The target was a PadR-like family transcriptional regulator, a bacterial protein, and the binder was a nanobody.

Target sequence: MAHSIADPPTQPLTESTFCILAALSEPRHGYAVMQWVAEATAGRVKLGPGTLYGALTGLQDKGLIVPAGEREEGAERRKVYALTERGRSALTAEVARLDGLHALGLRALETLGGGR

Starting nanobody: QVQLQESGGGLVQPGGSLRLSCAASGDNFRIVAGGWYRQAPGHQRELVAVKIGERIIIYTESVKGRFTISRDNARKMVYLQMNSLKPEDTAVYYCNALVKDLDAPEYVVYSYWGQGTQVTVSS

The two are predicted to dock like this:
């Protein structure tokens, strides 16, 4: 009873946010997130450094990610991020939403019959 | 307002079986993902199994082939069948449900947790 407490609700994610959360399924620093997203989407989703760090700050403010230490890259120390439980829930909810839309779209296309 | 109630935990010998149940109650909602997490003393809570939407099922590696997650959408139930239990499965098991409130905007999803049920596998 006492543990059936709702976190703040989640809404559909933008594609950029979805990709960032997916990249943080393993702890990564921001540059690695940028590289991961570009590779995973074959360049379709491109995150510039300013856009990326703004998005990371916003996600941290919403409690979807947290700092998870630092990693030394040569002479640089880079902040590493990881998903929180709320971040994992947001990603999971979006996957469920997309799976439902995919199924709906397939049924609609079957109804149309594909006369081409 | 959804409430989750787990049941089915207990003490079992190695090689035994248990079935955990999680009943979700509340007004006008749909479960869009349901799952089970566990936490052993001195460890972080870890995913055991989750069913996302109608077709996607993910298990942690150590339970594959032994545990089966299922969901009854009409009854708002999430189940975990645990077979071939081992001492390392000993933990508190928590139900988690991601819920769409059907009276709220279509795209709003809430996360709820149960209180946990103890599973003890004694050697």
């Amino acid at each position: 009873m006492a543990h059936s407490i709702a976190d703040p609700p989640t809404q559909p994610l933008t594609e950029s946010t979805f990709c960032i959360l997916a990249a943080l399924s393993e702890p990564r620093h921001g540059y690695a997130v940028m590289q991961w997203v570009a590779e995973a989407t074959a360049g379709r989703v491109k995150l510039g450094p300013g856009t990326l760090y703004g998005a990371l700050t916003g996600l941290q403010d919403k409690g979807l990610i947290v700092p998870a230490g630092e990693r030394e890259e040569g002479a640089e120390r880079r902040k590493v991020y990881a998903l929180t439980e709320r971040g994992r829930s947001a990603l999971t909810a979006e996957v469920a939403r997309l799976d439902g839309l995919h199924a709906l779209g397939l049924r609609a296309l079957e109804t149309l019959g594909g006369g081409r | 307002q959804v409430q989750l109630q787990e049941s089915g935990g207990g003490l079992v010998q190695p090689g035994g079986s248990l079935r955990l149940s999680c009943a979700a109650s509340g007004d006008n909602f749909r479960i869009v993902a349901g799952g089970w997490y566990r936490q052993a003393p001195g460890h972080q809570r870890e995913l055991v199994a989750v069913k996302i939407g109608e077709r996607i099922i993910i298990y942690t590696e150590s339970v594959k082939g032994r545990f089966t997650i299922s969901r009854d959408n009409a009854r708002k139930m999430v189940y975990l069948q645990m077979n071939s239990l081992k001492p390392e499965d000993t933990a508190v098991y928590y139900c988690n449900a991601l819920v769409k409130d059907l009276d709220a905007p279509e795209y709003v999803v809430y996360s709820y947790w149960g209180q946990g049920t103890q599973v003890t596998v004694s050697s």

The site combined a stretch near the target's N-terminus, including D7, P9, T10 and P12, with a helical face running through S89, T92, A93, V95, A96, R97 and D99. Numbering here is sequential along each chain and follows no antibody scheme. Every structure, and every gain, loss or tie in binding, is a computed estimate and was not measured.

At the start, the nanobody's CDR3 lay along the N-terminal stretch and reached the helix, which CDR1 and CDR2 also touched. Each mutant was built on, and compared with, the best design so far, called the baseline. Mutations always refer to the nanobody.

## Mutant 1: Y107I and S111Y

Think of Y107I with S111Y as a large predicted downgrade to binding. In the baseline's CDR3, Y107 rested against target P12 and R97, while S111 formed a backbone-to-backbone hydrogen bond with target D7. The mutant could not be placed reliably on the target. Losing one ring or adding the other might have been responsible.

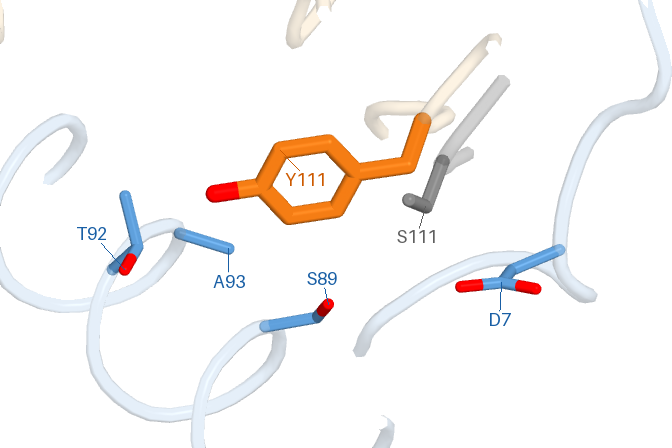
S111Y near target D7, S89, T92 and A93, with the old side chain gray, the new one orange and the target's residues blue. These views use one predicted model apiece and draw its polar contacts as dashes; the text goes by what most predictions agree on, which may be fewer bonds.

## Mutant 2: I52S and S111F

For the binder carrying I52S and S111F, predicted association was strongly disfavored relative to the baseline. I52 in CDR2 had covered target T92, V95 and A96, a largely nonpolar patch that a small, polar serine would cover poorly. Position 111 again received a bulky ring. With no trustworthy bound structure, both explanations remained guesses.

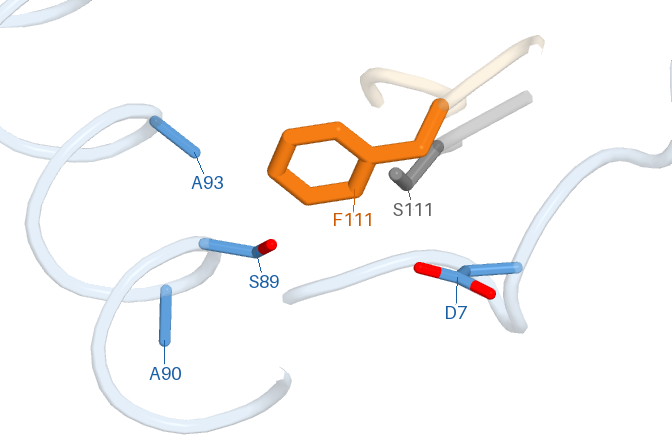
S111F beside target D7, S89, A90 and A93.

## Mutant 3: G53L and S111L

The G53L and S111L mutant came next, and its predicted binding was weaker than the baseline's. L111 kept the backbone bond to target D7 and added packing there. In CDR2, G53 had grazed target A96 and D99, and L53 only grazed V95 and D99.

The neighbors changed more. Nanobody I52 lost target V95 and A96, and I56 lost D99, although framework Y37 gained contact with target E85. A side chain in place of glycine may have shifted CDR2 away from the helix.

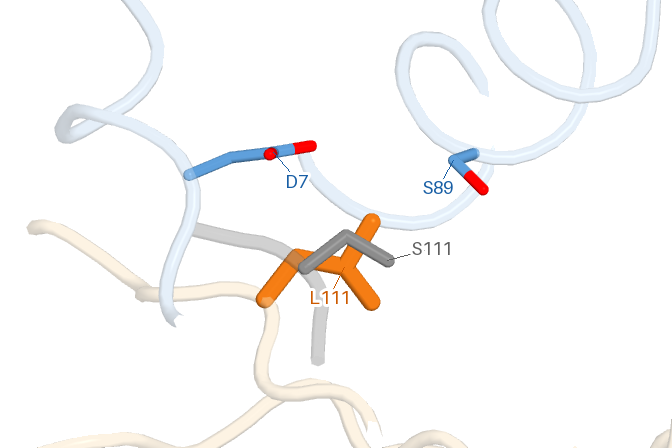
S111L with target D7 and S89.

## Mutant 4: R55Y and Y107L

The model suggested that R55Y with Y107L left affinity far lower than before. R55 in CDR2 had formed a salt bridge with target D99, which tyrosine cannot do, and leucine removed the ring that lay against target P12 and R97. No convincing bound arrangement emerged, so the two effects could not be separated.

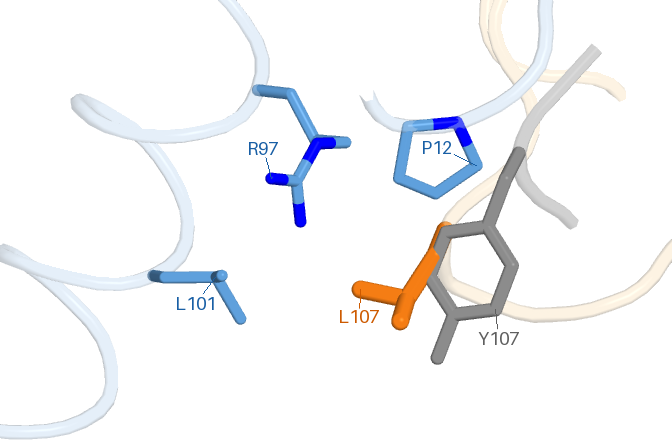
Y107L near target P12, R97 and L101.

## Mutant 5: R55H and Y107E

After R55H and Y107E, the modelled interface was plausibly more stable. H55 replaced the salt bridge to target D99 with packing and hydrogen bonding, including a backbone bond. Nanobody E54 also gained a backbone hydrogen bond to D99, and Y37 gained a hydrogen bond to target R88. E107 gave up target P12 and R97 and merely brushed Q11.

Since position 107 lost contact, the closer fit around D99 was the likelier source of the gain, though neither mutation was tested alone. The pair also showed that neither the salt bridge nor the ring was indispensable. This mutant became the baseline.

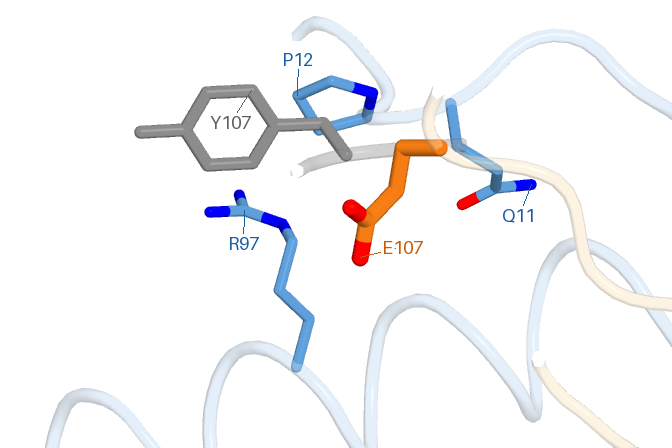
Y107E with target Q11, P12 and R97.

## Mutant 6: I52M and Y110F

What I52M and Y110F did, basically, was reduce predicted binding. M52 kept target T92 and V95 but lost A96, perhaps because flexible methionine fitted the patch less snugly than branched isoleucine. In CDR3, F110 lay against target P9, whereas Y110 had no consistent contact in this baseline.

Framework R45 gained a salt bridge with target E85, but the Y37 bond to target R88 and the H55 backbone bond to target D99 disappeared.

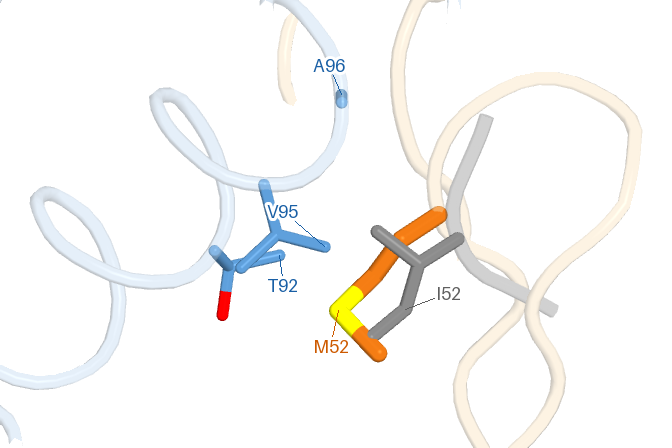
I52M against target T92, V95 and A96.

## Mutant 7: K100E and E107W

Think of K100E with E107W as an expected upgrade to binding. Where E107 had only brushed target Q11, W107 spread across Q11, P12, A93 and R97, linking the N-terminal stretch to the helix. Tryptophan's broad ring suits both a proline and the long side chain of an arginine.

That packing probably outweighed the loss of the H55 backbone bond to target D99. Position 100 in CDR3 had no lasting contact before or after, but its charge reversal could still have contributed. Both mutations joined the baseline.

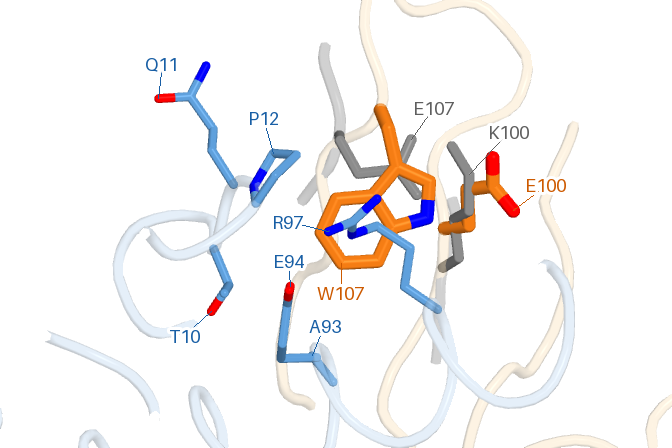
E107W and K100E, with target residues including Q11, P12, A93 and R97.

## Mutant 8: E54R

For the binder carrying E54R, computed association was disfavored relative to the baseline. R54 in CDR2 kept the backbone hydrogen bond to target D99, added a salt bridge to it and leaned on target A103. Next door, however, H55 lost its hydrogen bond and packing with D99. Arginine seemed to compete with histidine for the same aspartate, so an attractive new charge pair came at a net cost.

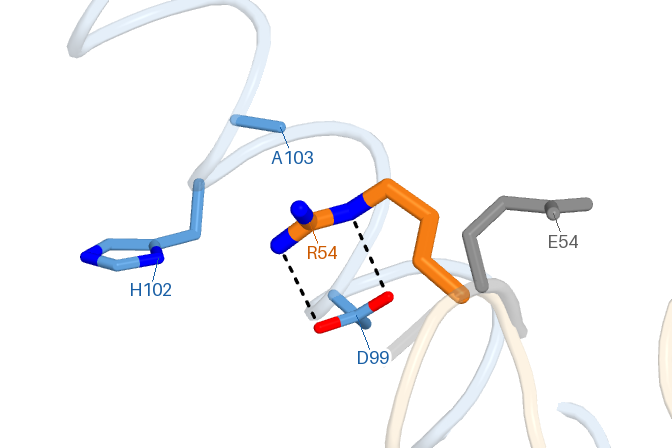
E54R near target D99, H102 and A103.

## Mutant 9: V32I and W107Y

With V32I and W107Y, predicted binding was weaker than the baseline's. In CDR1, I32 kept valine's contact with target A96 and added A93. Y107 held target P12 and R97 but no longer reached Q11 or A93. The smaller ring's reduced coverage was a reasonable explanation, although the extra bulk at position 32 could also have hurt.

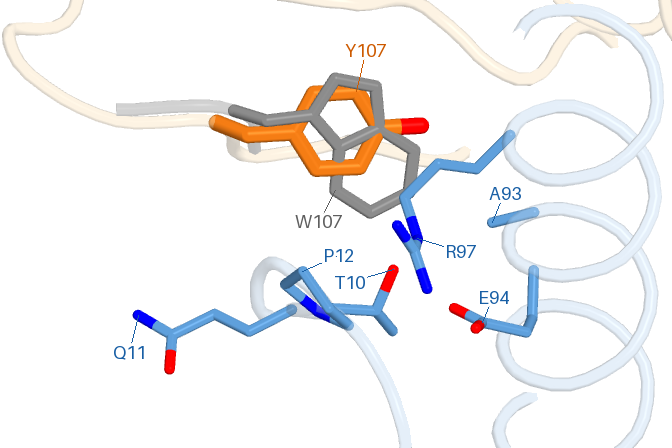
W107Y among target Q11, P12, A93 and R97.

## Mutant 10: I58L

The model suggested that I58L left affinity about where it was. This CDR2 position made no sustained contact with the target as either residue, which probably explained why swapping similar side chains mattered little. The baseline kept I58.

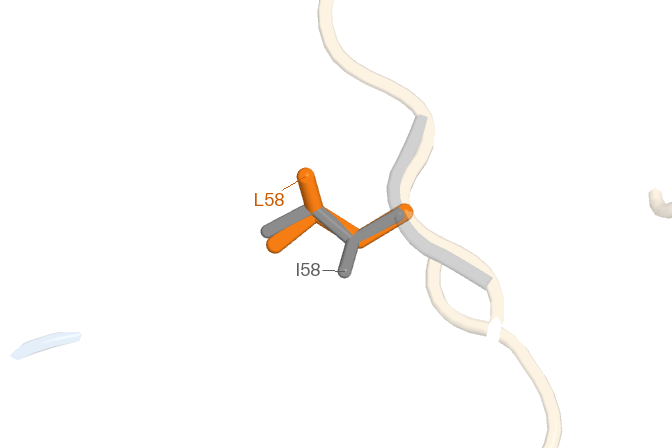
I58L, with no target residue close enough to be drawn.

## Mutant 11: I56L and Y110L

After I56L and Y110L, the modelled interface was plausibly much less stable. L56 sat against target D99, as I56 had. Y110, which in this baseline rested on target P9, became a leucine that only skimmed D7. Aromatic rings stack well on proline, so losing that contact was the more visible suspect.

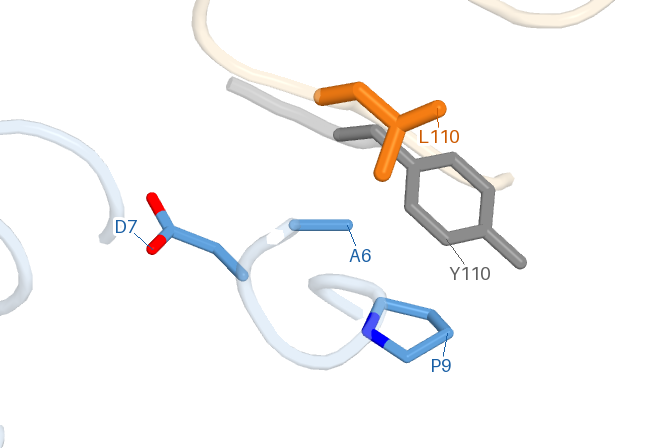
Y110L near target A6, D7 and P9.

## Mutant 12: I52T and Y110W

What I52T and Y110W did was sharply reduce expected binding. W110 still met target P9. T52 kept target A96 and formed a hydrogen bond to D99, but let go of T92 and V95.

Elsewhere, nanobody E54 gained packing on D99, H55 traded its packing there for a backbone bond, and S111 regained its backbone bond with target D7. The added polar contacts apparently could not replace nonpolar coverage of the helix, though the larger ring at 110 may have shared the blame.

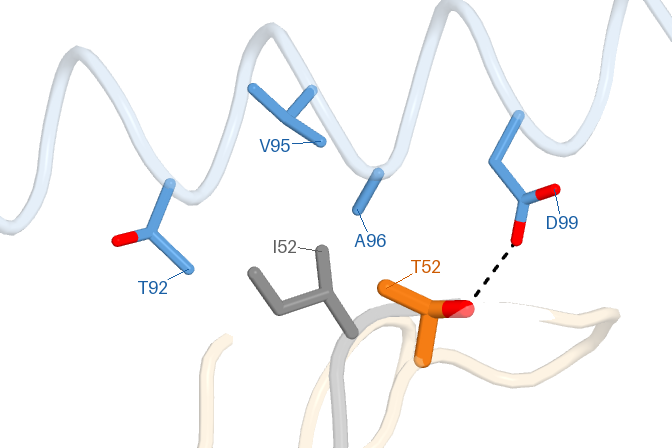
I52T with target T92, V95, A96 and D99.

## Mutant 13: V32W

Think of V32W as a large downgrade to predicted binding. V32 had sat directly against target A96, and the mutant yielded no dependable bound structure. A residue touching an alanine is already close to the helix backbone, so tryptophan probably had too little room.

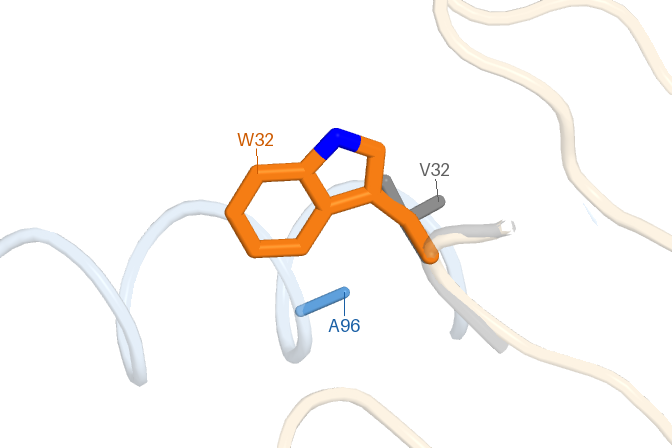
V32W beside target A96.

## Mutant 14: G53D and Y112R

For the binder carrying G53D and Y112R, predicted association was heavily disfavored relative to the baseline, and its placement was uncertain. G53 had lain just within reach of target A96 and D99, so aspartate may have brought both crowding and charge repulsion. Y112 in CDR3 had no regular contact in this baseline, which left the role of R112 unclear.

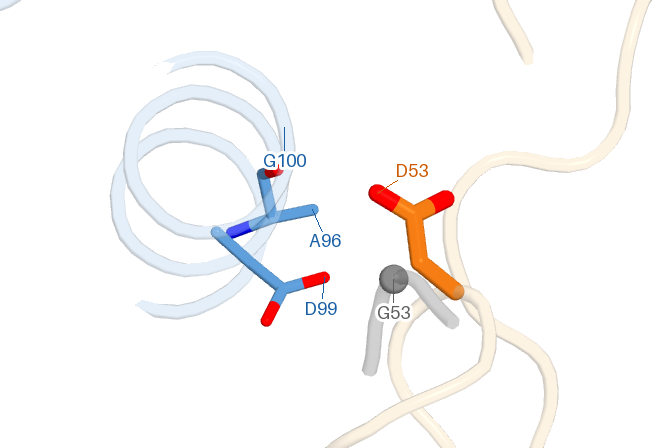
G53D near target A96, D99 and G100, with the mutant laid onto the baseline's pose.

## Mutant 15: E106G

The E106G mutant had stronger predicted binding than the baseline. E106 in CDR3 had formed a hydrogen bond with target Q11, whereas G106 made no persistent contact. Neighboring W107 exchanged its contact with target A93 for one with A96.

These contacts alone did not explain the gain. Glycine's flexibility may have let the loop seat its tryptophan better, at the small cost of a surface hydrogen bond. E106G was carried forward.

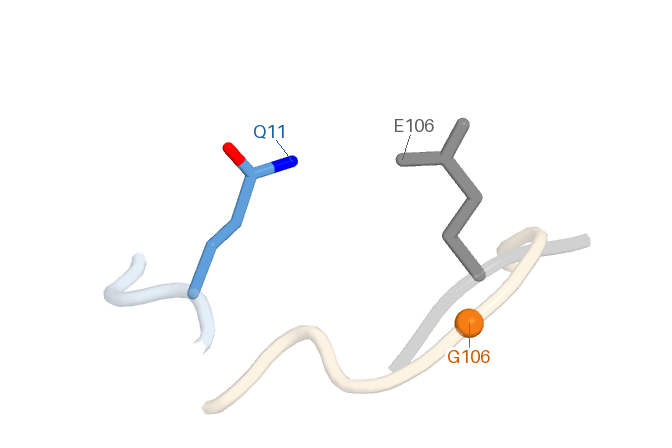
E106G beside target Q11.

## Mutant 16: I56E and L98F

The model suggested that I56E with L98F left affinity far lower than before. I56 had packed against target D99, while E56 put a negative charge beside that acidic residue. H55 lost its hydrogen bond and packing with D99, consistent with repulsion, and W107 lost target Q11.

In CDR3, F98 covered target S89, T92 and A93, as leucine had, though its bulk could have contributed. New contacts from nanobody L4, S111 and W113 to target S4, D7 and I5, respectively, did not compensate.

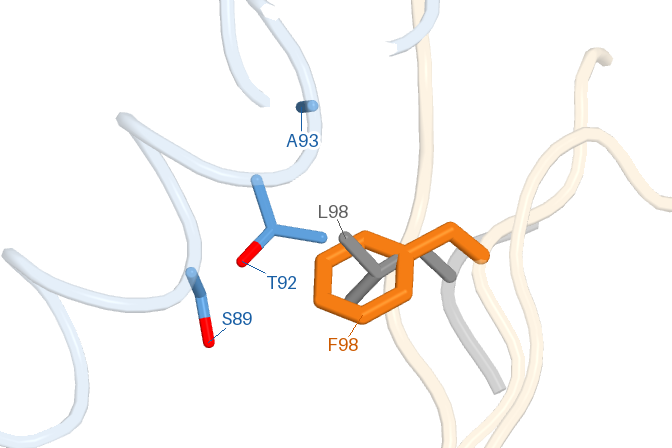
L98F against target S89, T92 and A93.

## The resulting design

The best design was mutant 15, which differed from the start by R55H, K100E, E106G and Y107W. Its predicted binding was far better than the starting nanobody's, and its interface was modelled with confidence.

Final nanobody: QVQLQESGGGLVQPGGSLRLSCAASGDNFRIVAGGWYRQAPGHQRELVAVKIGEHIIIYTESVKGRFTISRDNARKMVYLQMNSLKPEDTAVYYCNALVEDLDAPGWVVYSYWGQGTQVTVSS

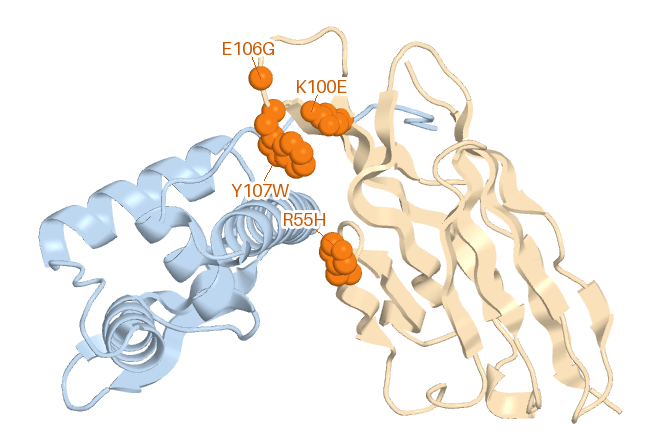
The whole final complex, with the target pale blue, the nanobody pale orange and the side chains that differ from the start as orange spheres.

## What this target wants

On the target's helix, the predictions favored compact nonpolar side chains from the nanobody: V32 on A96, I52 across T92, V95 and A96, and L98 over S89, T92 and A93. Around target D99, they favored a hydrogen-bonding H55, supported by a backbone bond from E54 and packing from I56. Framework Y37 and R45 added polar contacts with target R88 and E85.

In CDR3, they favored a broad ring at 107 spanning target Q11, P12, A96 and R97, with glycine before it. V108 and Y110 covered target P9, V109 bonded to the backbone of T10, and Y112 rested on A6.

The clearest things to avoid, each tested alone, were tryptophan at 32 and arginine at 54. Paired mutations argued less directly against acidic residues at 53 or 56, bulk at 53 or 111, and replacing I52 or Y110. Overall, the predictions favored a close fit to the helix and an undisturbed arrangement around D99 over simply adding hydrogen bonds or salt bridges.